Shaping a minibinder against a DUF3052 protein

The binder covers a mostly helical patch on a DUF3052 domain-containing protein from Actinomycetes, where threonines and hydrophobic side chains lie between loops bearing aspartates. All structures and binding effects described here are computed, and none has been measured.

Target sequence: MAQQRTNPAAELGIEPGHVVQELGYRDDSGQELRDGIESIIGGKLLDEEFRGVPDIILLWHQTGNGDLTTAVLFATGSLADDGRIWLLTPKAGQAGYVDPVDIDDAARTTGLTRRDSIPVGKDWTGTPLAFPGDGEQ

Starting binder, an 81-residue helical design: SEEIRRIIRRIRRIIRQLIIIIELIIKYLEKRKEEEEEGDEEEVDEVDEEIVILIEMLEARMERLEELMEELIEAIAEEAQ

Predicted complex (target, then binder):
Amino acid sequence: MAQQRTNPAAELGIEPGHVVQELGYRDDSGQELRDGIESIIGGKLLDEEFRGVPDIILLWHQTGNGDLTTAVLFATGSLADDGRIWLLTPKAGQAGYVDPVDIDDAARTTGLTRRDSIPVGKDWTGTPLAFPGDGEQ
Amino acid sequence: SEEIRRIIRRIRRIIRQLIIIIELIIKYLEKRKEEEEEGDEEEVDEVDEEIVILIEMLEARMERLEELMEELIEAIAEEAQ
């Protein structure tokens, strides 16, 4: 059996050349993931002052750190039409855990589609959010 | 044209976002009234902070809408050439 090393950025569908913006990072436990993402895109993550159009927004959120729906809504303002928000929240059992019901509510309120969450690195869960496709009425 | 179609799609999306922001502001204003009647001054302060964030977001999206409308006008004029 061959040993595989998987950069968590690949699990998020991040590719070289993607414009990746980061919002809400304040927990130093995510640095390994951030380093992996920067390695893939060949540059630094863009911060909250970026005024362009990201392909991917990494949105870090923990319960207690503000209103989740407002944070998600803020991210939608600059996201590319075919872009994706990766909502990064602590894994179940950790401080700051975010109930999936609250994620569903935030997606519905902001008009985004949600897909299944995946584990991202050691401490985080990633939930992808995106604008509905053209045929959704 | 594909460029004009893309700009229009972005304008529609911004308008939907503006409506969502306004609805949230109204929701928080109603919550503020309830908490004020209950005398919960700490909760009123937290709600006020949220309302300020939403108003700032609304202003930013209105500015972006104006920019997109200018882009649309320019794209239409360029295509008429």

Below, residues numbered 64 or lower belong to the binder, and those numbered 66 or higher to the target. Each candidate is built on, and compared with, the best design so far, called the baseline.

Where does M57F/R64S stand against the starting baseline in predicted binding? Far behind. F57, on the second helix, meets the target's L73 and F74 as methionine does, and position 64 has no steady contact either way. R61 gains a hydrogen bond to the G77 backbone, but those from Y28 to D67 and E50 to T70 vanish. The rigid ring may shift the binder where flexible methionine adapts.

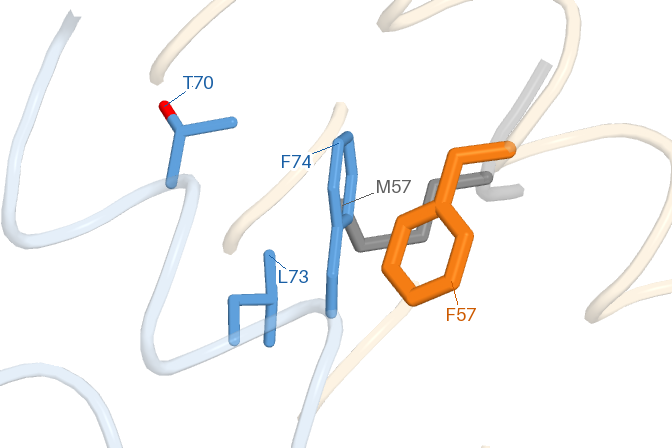
M57F beside target T70, L73 and F74, with the old side chain gray, the new one orange and target residues blue. In every panel, a dashed line is a polar contact in that particular model; the description keeps to bonds found in a majority of the models.

Is R13W/Y28H/R61Y a favourable change? No, it is predicted to be strongly unfavourable. In the baseline, R13 forms a salt bridge with the target's D81 and rests on F131, Y28 hydrogen-bonds to D67, and R61 bonds to the L73 backbone. The candidate cannot be placed reliably, so its own contacts are unknown.

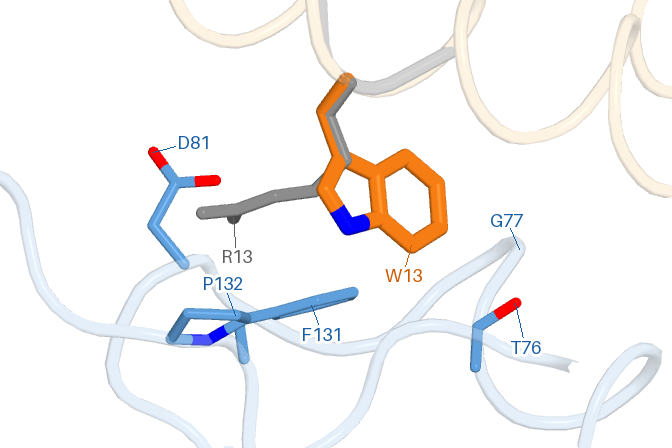
R13W, laid onto the baseline's pose, near target D81 and F131.

Which way does predicted affinity move with R13Q/I20L/R61H? Sharply downward. Neutral Q13 keeps F131 but gives up the D81 salt bridge. L20 adds T109 to its neighbours L73 and T110, while H61 trades the L73 backbone for T76 and G77. R64 now pairs with D81, yet the bonds to D67 and T70 disappear, suggesting a shifted fit.

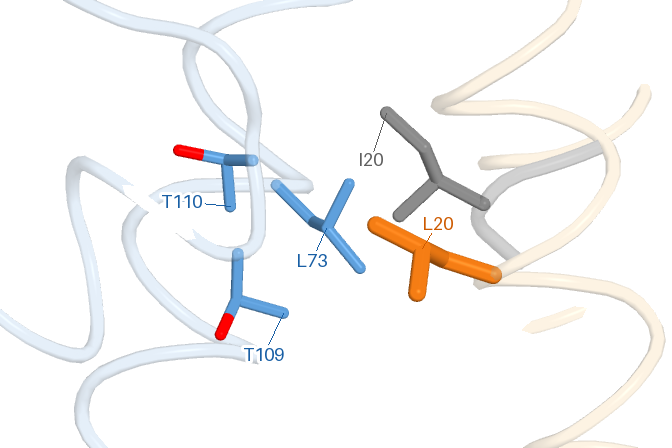
I20L beside target L73, T109 and T110.

Is binding predicted to drop with Y28F/R61K? Yes, steeply. Lacking a hydroxyl, F28 lies against the target's D67 without a hydrogen bond. K61 loses the bond to the L73 backbone and only grazes the target helix, and I20 slips off L73. Either substitution could be responsible.

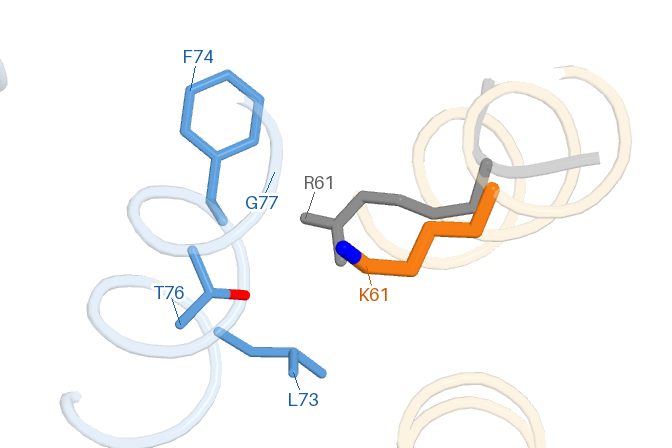
R61K near target L73, F74, T76 and G77.

Would Y28F/E42K leave binding unaffected? No, binding is predicted to rise, and this becomes the baseline. F28 again rests on D67, and L24 now settles against T69. K42 has no steady contact, like the glutamate before it, though the charge reversal may suit an acidic target. Since Y28F appears here too, R61K is the likelier cause of the previous loss.

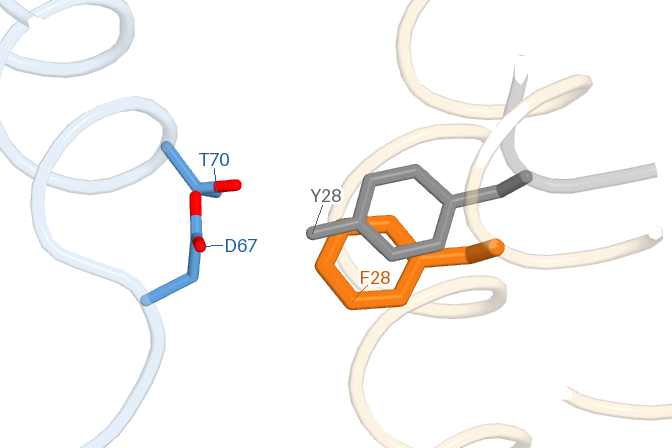
Y28F beside target D67 and T70.

How does R6L/I20V/V47A compare with the baseline? It is ahead in predicted binding, and all three substitutions carry forward. The smaller V20, on the first helix, keeps the target's L73 and T109 while releasing T110. L6 brushes D81, where R6 had no steady contact, and position 47 stays out of the interface. Valine may let the helix sit more comfortably, but its effect is not isolated.

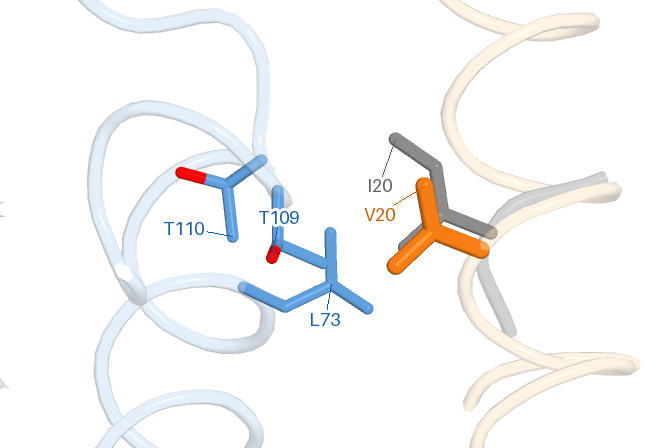
I20V beside target L73, T109 and T110.

Does R13K/R16L/V20I favour binding? No, the prediction is unfavourable. K13 preserves the contacts with D81 and F131, L16 loses a faint touch on G111, and I20 regains T110. The contacts do not explain the decline, although it fits a preference for valine at position 20.

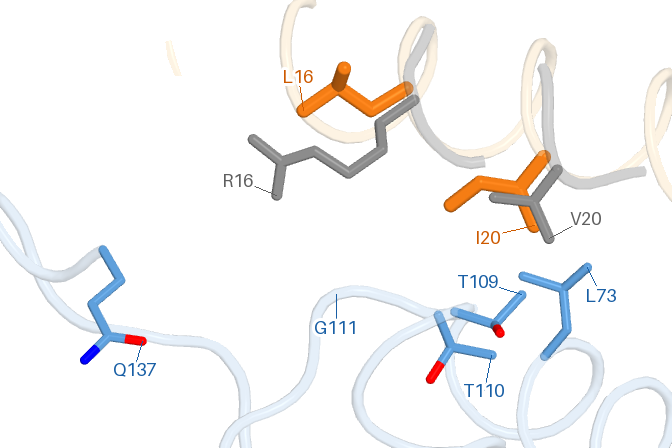
V20I and R16L near target L73, T109, T110 and G111.

In which direction does R10K/R61K take affinity? Far downward, by prediction. R10's salt bridge with the target's D81 fades to a glancing contact. R61, which in this baseline bonds to T76 and the backbone of L73 and F74, becomes a lysine that scarcely reaches the helix. Both charges are conserved, so arginine's reach and broad hydrogen-bonding tip probably matter.

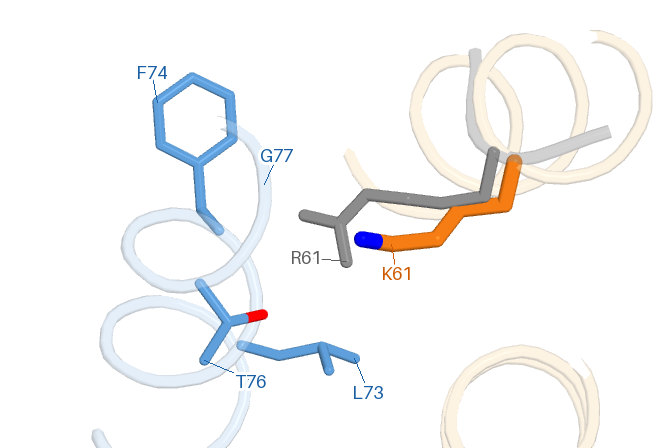
R61K near target L73, F74, T76 and G77.

With L6K/R9T introduced, is binding expected to fall? No, it is predicted to stay about level, and the baseline stands. K6 gives up a light touch on D81 and T9 loses the salt bridge to D134, while R16 settles against G111. That salt bridge seems dispensable, perhaps because water competes well for exposed charges.

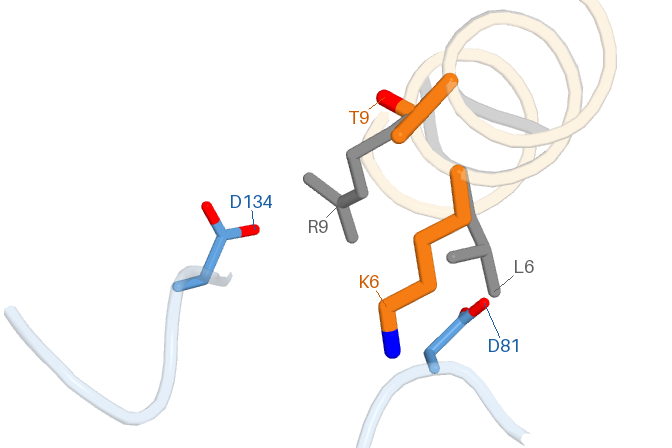
R9T and L6K near target D81 and D134.

Is it true that Q17K/R61A makes no difference? No, predicted binding drops. K17 stays against the target's L73 but exchanges glutamine's hydrogen bond to T76 for one to the L73 backbone. Alanine is too short to make any of R61's bonds. Lysine may partly fill the vacated role, which could explain a milder loss than in the other candidates lacking R61.

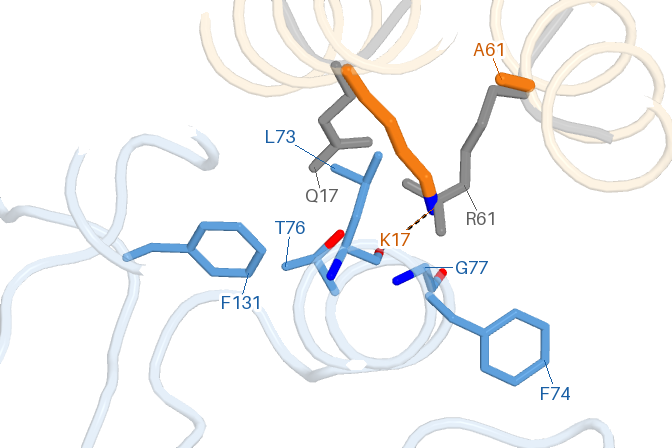
Q17K and R61A near target L73, F74, T76 and G77.

Where does I7A/I19K/L54N rank in predicted binding? Ahead, making it the new baseline. Positions 7 and 19 have no steady target contact before or after. L54 simply leans on the target's T70, whereas N54 hydrogen-bonds to it, as suits an amide facing a hydroxyl. I53 also closes on T70 and E50 bonds to it, despite nearing the like-charged D67. This polar network plausibly accounts for the gain, though the other substitutions may contribute.

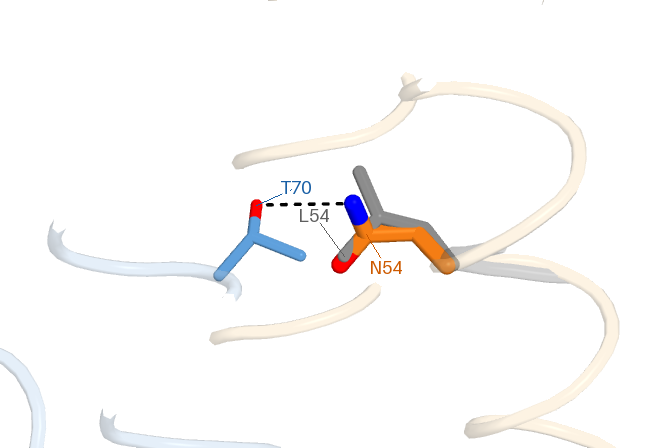
L54N beside target T70.

Is R5Q/V20Q/E50D a helpful change? No, it is predicted to be very harmful. Position 5 remains clear of the target. Q20 bonds to the T109 backbone and touches T110, but abandons valine's hydrophobic contact with L73. E50 lies along G66 and D67, bonding to the D67 backbone and T70; the shorter D50 hardly reaches D67. Either loss could be costly.

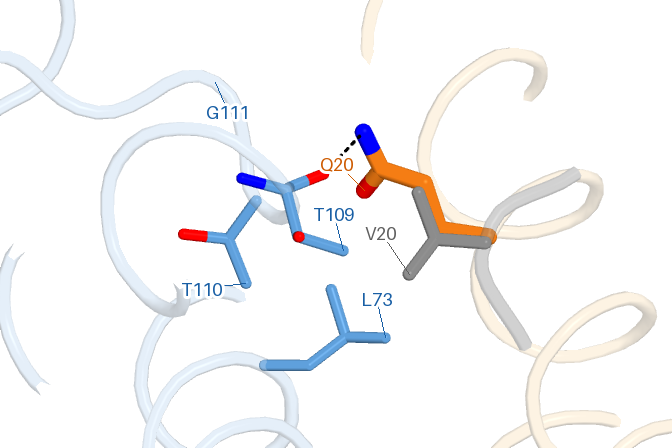
V20Q near target L73, T109, T110 and G111.

What does Q17K/M57F do to predicted affinity? It sends it far downward. The candidate alters Q17, which meets L73 and T76, and M57, which covers L73 and F74, and no dependable bound arrangement emerges. Both substitutions have appeared in earlier losses, and together they may disturb the fit around L73 from both binder helices.

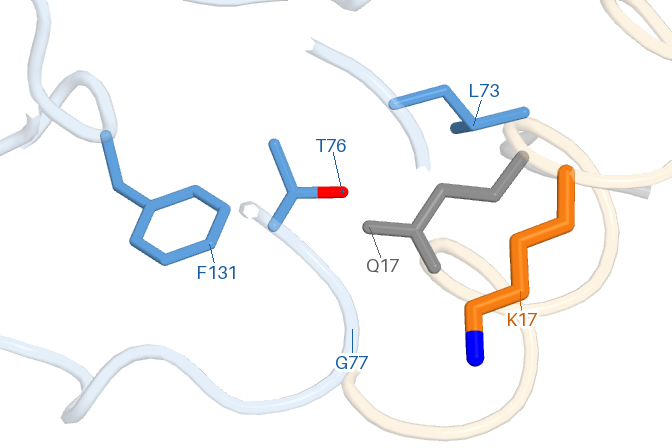
Q17K near target L73, T76, G77 and F131.

Should binding be expected to drop with V20F/M57N/R61H? Yes, heavily. A bulky ring replaces the valine against L73 and T109, a polar amide replaces the methionine on L73 and F74, and a short histidine replaces the arginine that bonds to the target helix. Each is a plausible mismatch, but the placement is too uncertain to separate them.

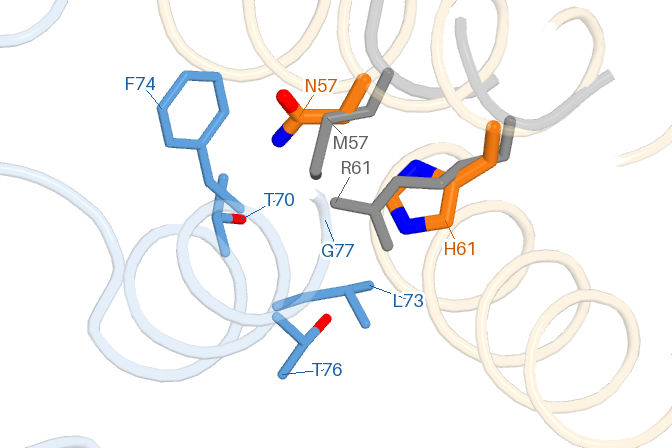
R61H and M57N, laid onto the baseline's pose, near target T70, L73, F74, T76 and G77.

Would binding be unchanged by R16H/Q17K/R61A? No, a large fall is predicted. Q17 and R61, both hydrogen-bond partners of the target's T76, are replaced again, now along with R16, which only skims G111. The model finds no convincing way to seat the candidate. The loss exceeds that with Q17K/R61A alone, but the baseline has changed too, so R16H cannot be singled out.

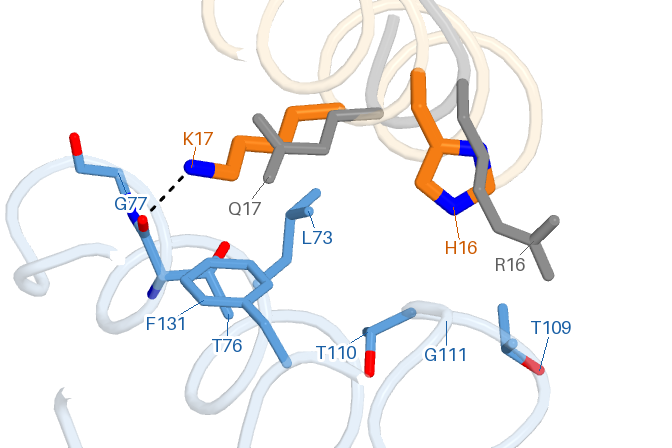
Q17K and R16H near target L73, T76, T109 and G111.

How does E50N/R61I fare against the baseline? It falls far behind in predicted binding. Asparagine removes the like-charge clash with D67 but is shorter than the glutamate that reaches T70, and isoleucine cannot supply R61's hydrogen bonds. With the binding arrangement unresolved, any benefit from removing the charge stays hidden.

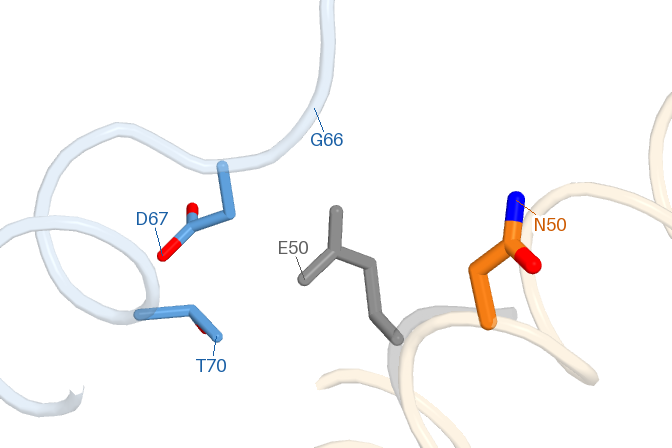
E50N, laid onto the baseline's pose, near target G66, D67 and T70.

Is R16D/V20Q/N54Q favourable for binding? No, it is strongly unfavourable in the prediction. It puts a negative charge at the position near G111, makes the side chain facing L73 polar, and lengthens the amide that bonds to T70. The new contacts cannot be trusted, though V20Q has now accompanied a large loss twice.

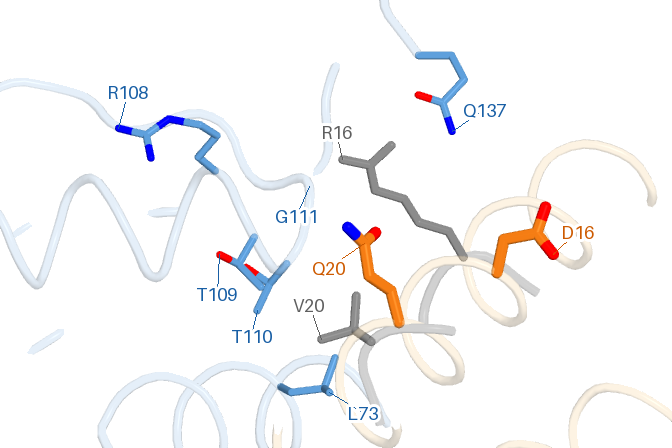
V20Q and R16D, laid onto the baseline's pose, near target L73, T109, T110 and G111.

Which way does R10K/R12V/R61K move predicted affinity? Steeply downward. Position 12 has no steady contact with either side chain. As before, K10 only brushes the target's D81 and K61 loses the hydrogen bonds to L73, F74 and T76, reinforcing the inference that charge alone is not enough.

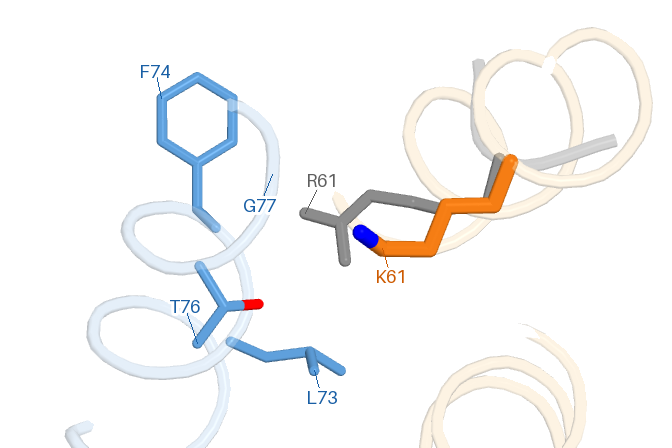
R61K near target L73, F74, T76 and G77.

The best design overall carries R6L/I7A/I19K/I20V/Y28F/E42K/V47A/L54N. Its interface is confidently modelled, and its predicted binding is far better than that of the start.

Final binder: SEEIRLAIRRIRRIIRQLKVIIELIIKFLEKRKEEEEEGDEKEVDEADEEIVINIEMLEARMERLEELMEELIEAIAEEAQ

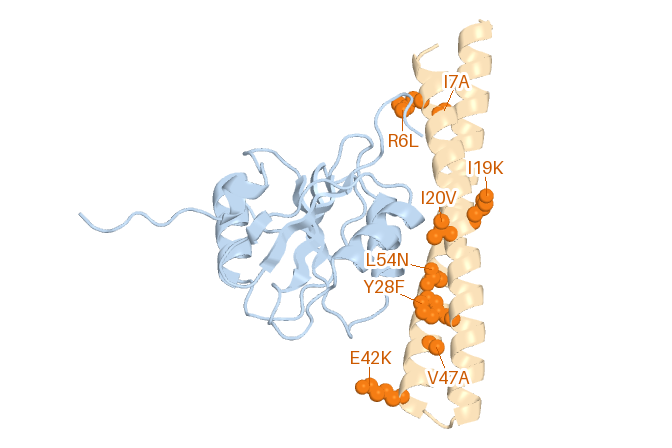
The final complex, with the target pale blue, the binder pale orange and side chains that differ from the start as orange spheres.

The predictions favour a hydrophobic centre around the target's L73 and F74, supplied by compact V20, I21 and flexible M57. Beside it, they favour arginine at 61, bonding to the helix backbone, and glutamine at 17, sharing T76 with it. Every candidate replacing R61 does worse, though always alongside other substitutions.

At one end, the favoured pattern surrounds the target's T70 with long E50, short polar N54 and hydrophobic I53, while L24 meets T69, F28 rests on D67 and K27 pairs with its charge. At the other, R10 and R13 pair with D81, while R9 appears optional. The predictions argue against lysine as a stand-in for arginine at 10 and 61, bulky or polar side chains at 20, aromatic or polar ones at 57, and shorter ones at 50.